The surface covered by the binder lay mostly on helices of cyclic pyranopterin monophosphate synthase from a Planctomycetota bacterium, with a loop and some strand at its margins. The binder, a 64-residue miniprotein, met it with its first and third helices. All structures were computed, and every effect on binding came from a calculated assessment of the interface rather than from an experiment.

Target sequence: MARTPDRKRALSHVERSKHGDGANTRSRMVDVGGKSPTERKATARASVRFPSPVVSALFAGRGPKGAITEIARAAGLLAAKRTAELIPMCHPLALSHLEILFRPRGERRIEVTCTAACVGPTGVEMEAMVGASVAALTIYDMTKALDHGIAIEEVELLEKRGGKSGVWRRRARRRAP

Starting binder sequence: DDEFEEAKKLLRKVTDGIFSGDPREAIKELAKLVKKLRKKSGDDSDIIIQQMIRYMKALLELFR

Co-folded model of the target and the binder:
């Protein structure tokens, strides 16, 4: 591997910022266009945390509160389909599957997952991430009058599959329950 | 509250239509129902219900 001894300033992939080089790497990977269409799938999550134990009361199935998750689902699905309008390096994709689910995690959290799939030249991890994030933001916005301490936490890719890199899964950091 | 249960079903039909179908009929039905919900949710100060009605109206504008 050639280290170019270019001018200190202009060209170094410059060890001055070891971790900053990631942005350039991502740009170069996007420029590799022309990849063959393959099946691509990704699942991401976001967690909404409430300071008070309100999850069962807000997300019980019947009545007005039951609509909270359907509204958040609609917002997340729309955002995922429009990811290319939001994330500059993402290209429009024809999604073949898009699913948003809500799971209570104790009395103070609701976990949002978004699974996206397509047959296409690039992965769908950003669509999954955007879908989960916007659904979580919609829950925040609908419930913020209860408490301004509500937070969205742990926006993470959980799994991706397809393309040349195959399958990636987030390692379980979770202890036994 | 049967009206909100119907709204949930219509929201699901609309979002399914975005992805794989034609949502226009479900949008029309949801618009009627949102109008009815606005009339029935009087001065009750349940802020969560008011936010949900506002959000359904906003979603209808995006689908128009």
């Amino acid at each position: 591997m050639a280290r170019t001894p270019d001018r200190k300033r202009a060209l170094s992939h410059v060890e001055r910022s070891k971790h900053g080089d990631g942005a350039n790497t991502r740009s170069r990977m996007v420029d590799v266009g022309g990849k063959s269409p393959t099946e691509r799938k990704a699942t991401a999550r976001a967690s909404v945390r409430f300071p008070s134990p309100v999850v069962s009361a807000l997300f019980a199935g019947r009545g007005p509160k039951g609509a909270i998750t359907e509204i958040a689902r609609a917002a997340g699905l729309l955002a995922a389909k429009r990811t290319a309008e939001l994330i500059p390096m993402c290209h429009p994709l024809a999604l073949s599957h898009l699913e948003i689910l809500f799971r209570p995690r104790g009395e103070r959290r609701i976990e949002v997952t978004c699974t996206a799939a397509c047959v296409g030249p690039t992965g769908v991890e950003m669509e999954a991430m955007v879908g989960a994030s916007v659904a979580a933001l919609t829950i925040y916005d609908m419930t913020k009058a209860l408490d301004h301490g509500i937070a969205i936490e742990e926006v993470e890719l959980l799994e991706k599959r397809g393309g040349k890199s195959g399958v990636w899964r987030r390692r379980a950091r979770r202890r036994a329950p | 509250d049967d009206e909100f249960e119907e709204a949930k079903k219509l929201l699901r039909k609309v979002t399914d239509g975005i992805f794989s179908g034609d949502p226009r009929e479900a949008i029309k039905e949801l618009a009627k129902l949102v109008k009815k919900l606005r009339k029935k949710s009087g001065d009750d100060s349940d802020i969560i219900i008011q936010q949900m009605i506002r959000y359904m109206k906003a979603l209808l504008e995006l689908f128009r």

Each mutant was compared with the parent, the best binder up to that point. The first combined p.Leu11Trp and p.Ile18Asp in helix 1. Leu11 had rested against target Glu70, while Ile18 had touched target Leu78 and Lys81 and hydrogen-bonded to the latter through its backbone. The pair was expected to lower affinity, and no reliable binding pose emerged. The bulky indole or the charge beside a leucine could have been responsible.

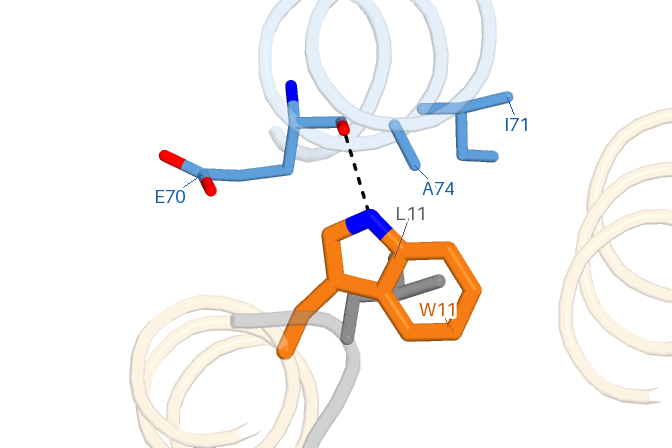
The p.Leu11Trp site with target Glu70, Ile71 and Ala74; in close-ups, the old side chain is gray, the new one orange and target residues blue. Throughout, dashed lines are the polar contacts of just the one model drawn; the description keeps to bonds found in a majority of the models.

The mutation p.Lys8Phe replaced a helix 1 lysine that hydrogen-bonded to the backbone of target Gly61 and lay against Gly66, Ala67 and Glu70. Once it was made, the predicted interaction was undermined, and the binder's placement became uncertain. A rigid ring with no hydrogen-bond donor probably suited these exposed backbone groups and the nearby acid poorly.

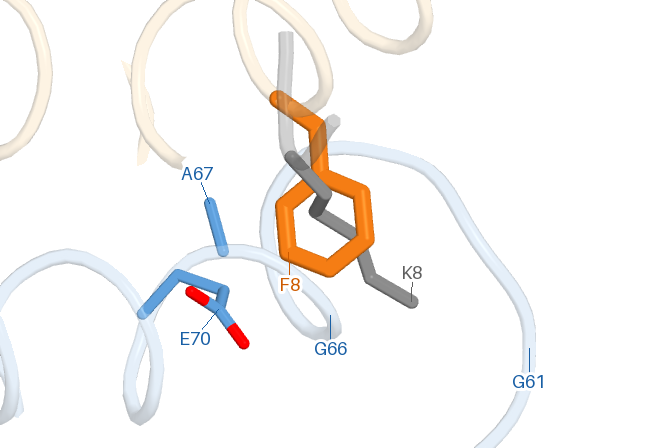
The p.Lys8Phe site with target Gly61, Gly66, Ala67 and Glu70.

Next, p.Leu11Lys altered the leucine lying against target Glu70. The computed verdict was impairment, with no dependable pose. Although lysine might have paired with the glutamate, the position seemed to need nonpolar packing more than a complementary charge.

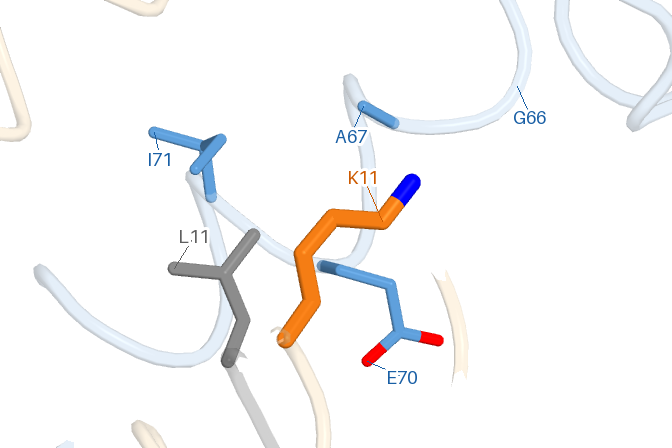
The p.Leu11Lys site with target Gly66, Ala67, Glu70 and Ile71.

In helix 3, p.Tyr55Arg removed a ring that contacted target Ile71, Thr138, Asp141 and Met142 and hydrogen-bonded to Asp141. With this change, predicted affinity slipped and the complex could not be modelled with confidence. Arginine may have brought too much charge close to the isoleucine and methionine, despite the neighboring aspartate.

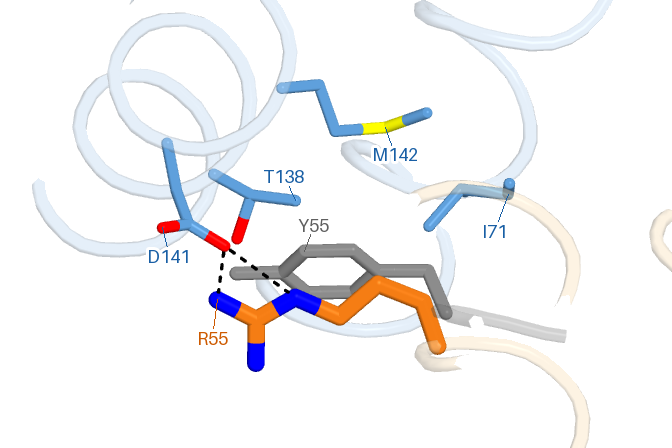
The p.Tyr55Arg site with target Ile71, Thr138, Asp141 and Met142.

One turn farther along, p.Leu59Pro replaced a leucine that sat against target Ala74. According to the prediction, this mutant bound worse than the parent, and it had no trustworthy pose. Proline lacks the backbone NH needed within a helix, so it probably distorted helix 3 as well as shortening a hydrophobic side chain.

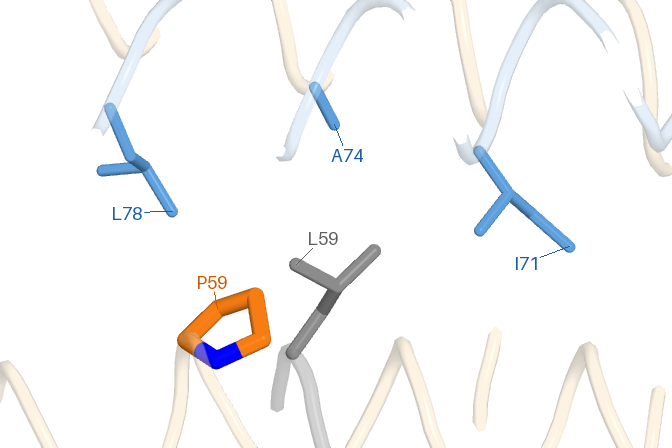
The p.Leu59Pro mutant laid onto the parent's pose, with target Ile71, Ala74 and Leu78.

Another mutant joined p.Lys8Tyr, at the lysine bonded to the backbone of target Gly61, with p.Phe63Tyr, at a helix 3 ring touching target Leu78. These mutations were expected to reduce affinity, and they left the pose unresolved. The result echoed that of phenylalanine at binder position 8, although the added hydroxyl at position 63 may also have mattered.

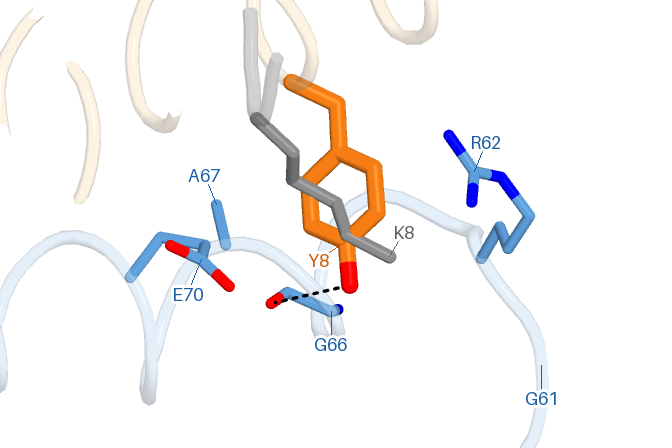
The p.Lys8Tyr site with target Gly61, Arg62, Gly66, Ala67 and Glu70.

The mutation p.Phe63Tyr, beside target Leu78, was then paired with p.Gln51Asp, at a helix 3 glutamine that only grazed target Asp141 and Met142. Once both were made, the modelled interaction was weakened, and no convincing arrangement was found. Repulsion between the new aspartate and target Asp141 was plausible, but neither mutation was examined alone.

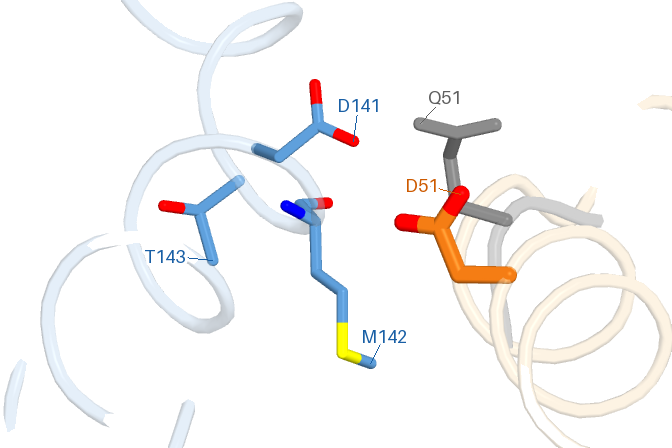
The p.Gln51Asp mutant laid onto the parent's pose, with target Asp141, Met142 and Thr143.

In helix 1, p.Glu5Gln was combined with p.Leu11Thr. Glu5 had touched target Arg62 and hydrogen-bonded to the backbone of Gly63, and Leu11 had contacted target Glu70. The predicted verdict was impairment, again without a secure pose. Threonine is shorter, more polar and less helix-friendly than leucine, though losing a negative charge near the target arginine could also have contributed.

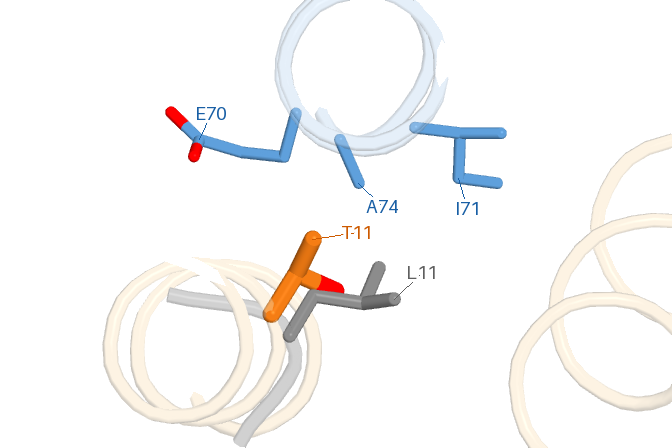
The p.Leu11Thr site with target Glu70, Ile71 and Ala74.

The mutations p.Thr15Ser and p.Met52Glu altered both contacting helices. Thr15 had hydrogen-bonded to target Arg73 and touched Ala74 and Leu77, while Met52 had nestled among target Pro64, Lys65, Ala67, Ile68, Ile71 and Met142. With the pair in place, computed affinity climbed, and this mutant became the parent. Ser15 simply rested against Arg73, whereas Glu52 kept the methionine's neighbors and added a hydrogen bond to the Ile68 backbone. Binder Lys8 also gained a bond to the backbone of target Gly63, and binder Ile18 reached target Leu77. The new polar anchor, a closer fit allowed by serine, or both may have helped.

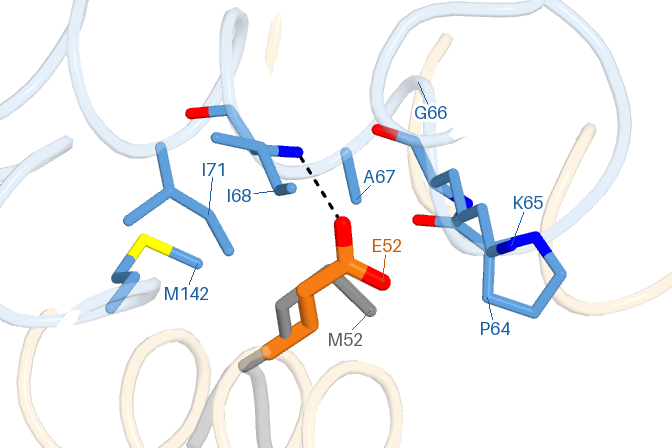
The p.Met52Glu site with target Pro64, Lys65, Gly66, Ala67, Ile68, Ile71 and Met142.

Near the start of helix 1, p.Phe4Leu replaced a ring lying on target Pro64. The prediction had this mutant binding less well than the new parent. Leu4 only brushed target Lys65, Gly66 and Ala67, and a hydrogen bond gained between binder Ser15 and target Arg73 evidently did not compensate. Aromatic rings stack well on proline, which may explain the preference.

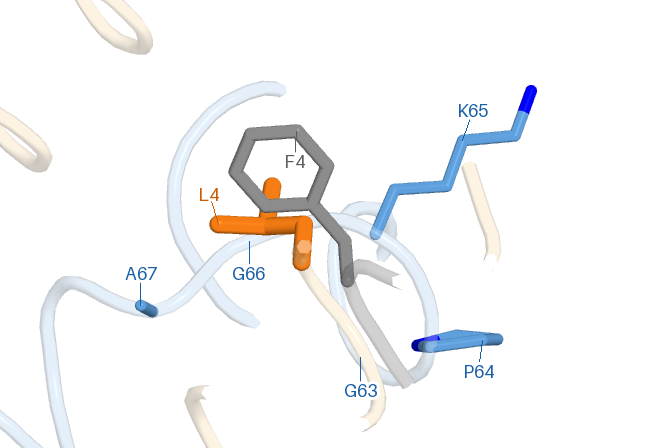
The p.Phe4Leu site with target Gly63, Pro64, Lys65, Gly66 and Ala67.

The mutation p.Ser15Asn enlarged the serine next to target Arg73. It was expected to lower affinity sharply, and no credible pose remained. The two helices probably approached too closely here to accommodate an amide, and asparagine is also a poor helix former.

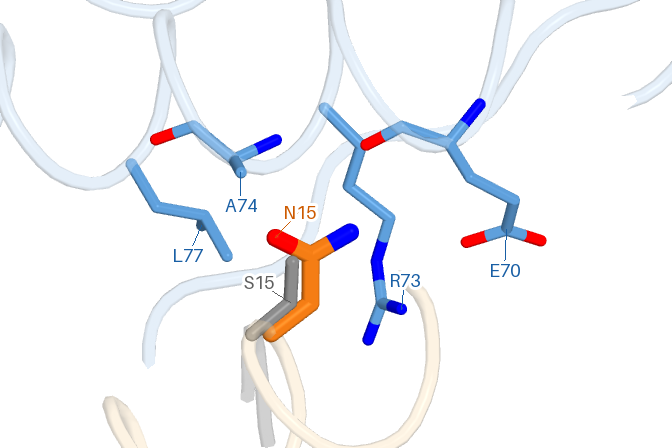
The p.Ser15Asn mutant laid onto the parent's pose, with target Glu70, Arg73, Ala74 and Leu77.

At the end of helix 3, p.Leu62Gln changed a leucine that made only glancing contact with target Leu78. Once it was made, the predicted interaction was strengthened, and the mutation was carried forward. Gln62 settled against Leu78 and hydrogen-bonded to target Arg82. Binder Leu11 and Ser15 gained contact with target Ala74, and binder Arg12 with target Arg73, while binder Glu52 lost touch with target Lys65. Glutamine seemed suited to this rim, offering methylenes to the leucine and an amide to the arginine.

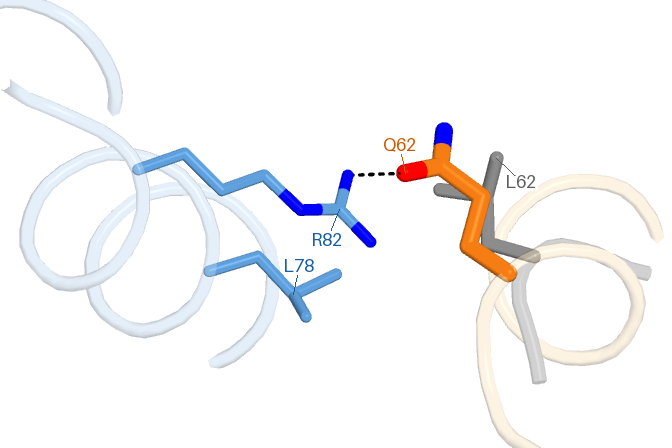
The p.Leu62Gln site with target Leu78 and Arg82.

At the end of helix 1, p.Phe19Leu replaced a ring that now contacted target Lys81, Leu95 and Leu98. The computed verdict was improvement, making this mutant the parent. Leu19 lay against target Leu77 and Leu98. Binder Ile18 reached target Ala74, binder Ile48 touched target Lys65, and binder Asp46 formed a salt bridge with that lysine. Meanwhile, binder Asp2, Phe4 and Glu5 gave up contacts with target Arg62 and Gly63. The smaller hydrophobe may have let the whole binder settle more favorably.

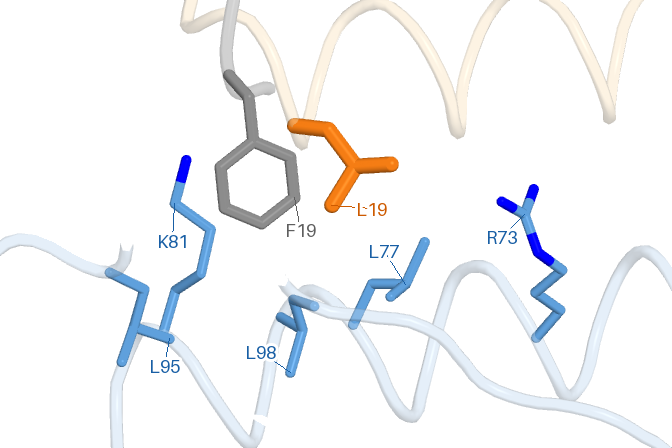
The p.Phe19Leu site with target Arg73, Leu77, Lys81, Leu95 and Leu98.

In helix 3, p.Glu52Gln came together with p.Tyr55Ala. Glu52 had hydrogen-bonded to the backbone of target Ala67 and Ile68, amid Lys65, Ile71 and Met142. Tyr55 had still bonded to target Asp141 and touched Ile71, Thr138 and Met142. With both changes, predicted affinity climbed, and both were retained. Gln52 preserved the backbone bonds and the packing against Ala67, Ile68 and Ile71. Ala55 touched only Met142, and binder Gln51 lost a bond to the backbone of target Asp141. These thinner contacts did not explain the gain, though a neutral amide may have been easier to bury than a carboxylate. The tyrosine was dispensable in this setting, suggesting that the earlier arginine had been disfavored for its own properties.

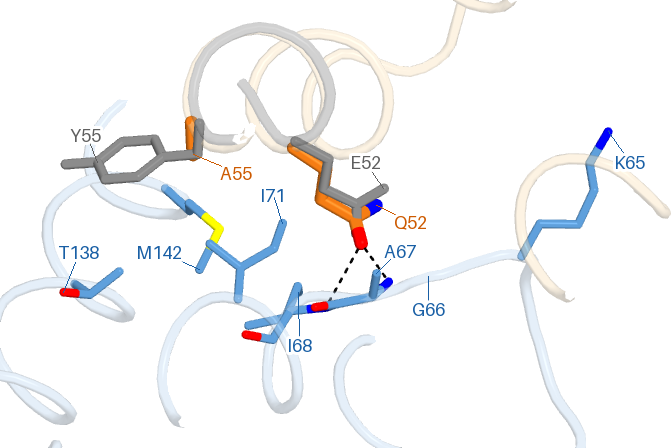
The p.Glu52Gln and p.Tyr55Ala sites with target Lys65, Gly66, Ala67, Ile68, Ile71, Thr138 and Met142.

The mutation p.Arg12Tyr removed a helix 1 salt bridge to target Glu70, and the accompanying p.Gln52Met removed the amide bonded to the backbone of target Ala67 and Ile68. According to the prediction, this mutant bound about as well as the parent, which was kept. Tyr12 scarcely reached Glu70. Met52 contacted target Lys65, Ala67, Ile68, Ile71 and Met142, while binder Ile48 lost contact with Ile68. Broader nonpolar packing may have offset the missing polar interactions.

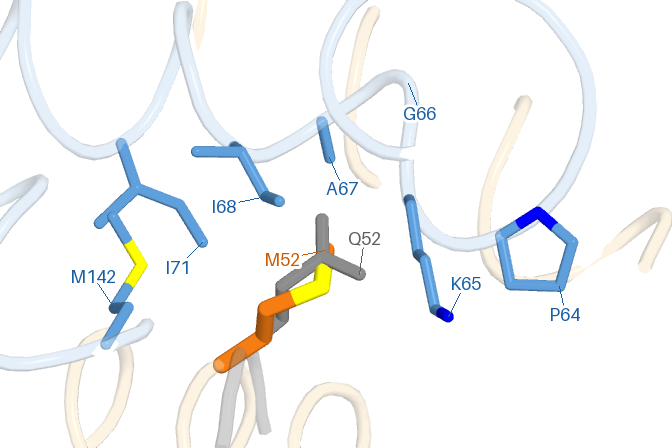
The p.Gln52Met site with target Pro64, Lys65, Gly66, Ala67, Ile68, Ile71 and Met142.

In helix 1, p.Leu11Lys was combined with p.Ser15Gln. Leu11 now lay against target Glu70 and Ile71, and Ser15 skimmed target Arg73, Ala74 and Leu77. The pair was expected to lower affinity greatly, and it yielded no reliable pose. Their shares could not be separated, but lysine at position 11 and a larger amide at position 15 had each been unfavorable before.

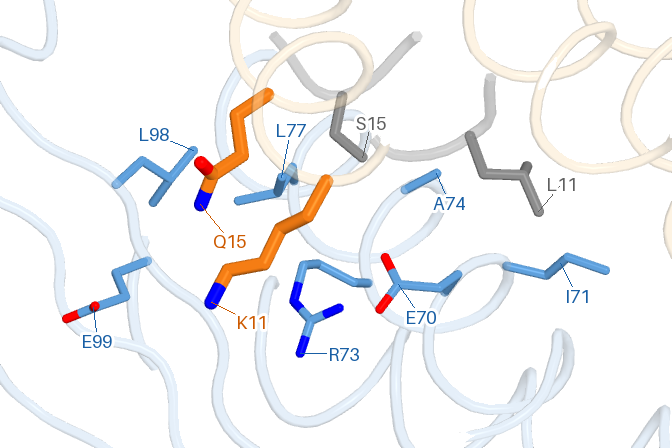
The p.Ser15Gln and p.Leu11Lys sites with target Glu70, Ile71, Arg73, Ala74, Leu77, Leu98 and Glu99.

The best design overall therefore carried p.Thr15Ser, p.Phe19Leu, p.Met52Gln, p.Tyr55Ala and p.Leu62Gln. It was predicted to bind far better than the starting design, with a confidently modelled interface.

Final binder sequence: DDEFEEAKKLLRKVSDGILSGDPREAIKELAKLVKKLRKKSGDDSDIIIQQQIRAMKALLEQFR

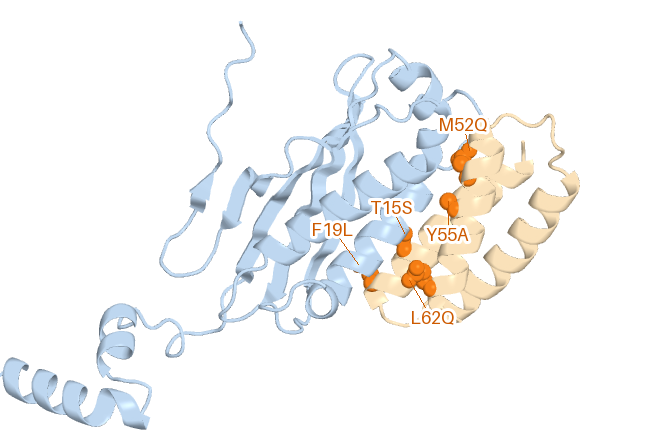
The whole final complex, with the target pale blue, the binder pale orange and side chains that differ from the start as orange spheres.

The predictions favored a largely hydrophobic face along the target helix running from Ile68 to Arg82. Binder Leu11, Ile18, Leu19, Met56, Leu59 and Phe63 covered target Ile71, Ala74, Leu77, Leu78 and the adjoining Leu98, while binder Ile47 and Ile48 met the patch around target Ala145 and Leu146. Binder position 52 accepted a long, flexible side chain, with glutamine reaching the target backbone and methionine a possible alternative. Small residues suited binder positions 15 and 55, although each arrived with another mutation. At the margins, the models preferred Phe4, Lys8, Leu19 and Gln62 in the binder to the alternatives tried.

They disfavored an aromatic ring at binder position 8, lysine at 11, an amide side chain at 15, arginine at 55 and proline at 59. Tryptophan or threonine at 11, aspartate at 18 or 51 and tyrosine at 63 also warranted caution, though these appeared only in double mutants.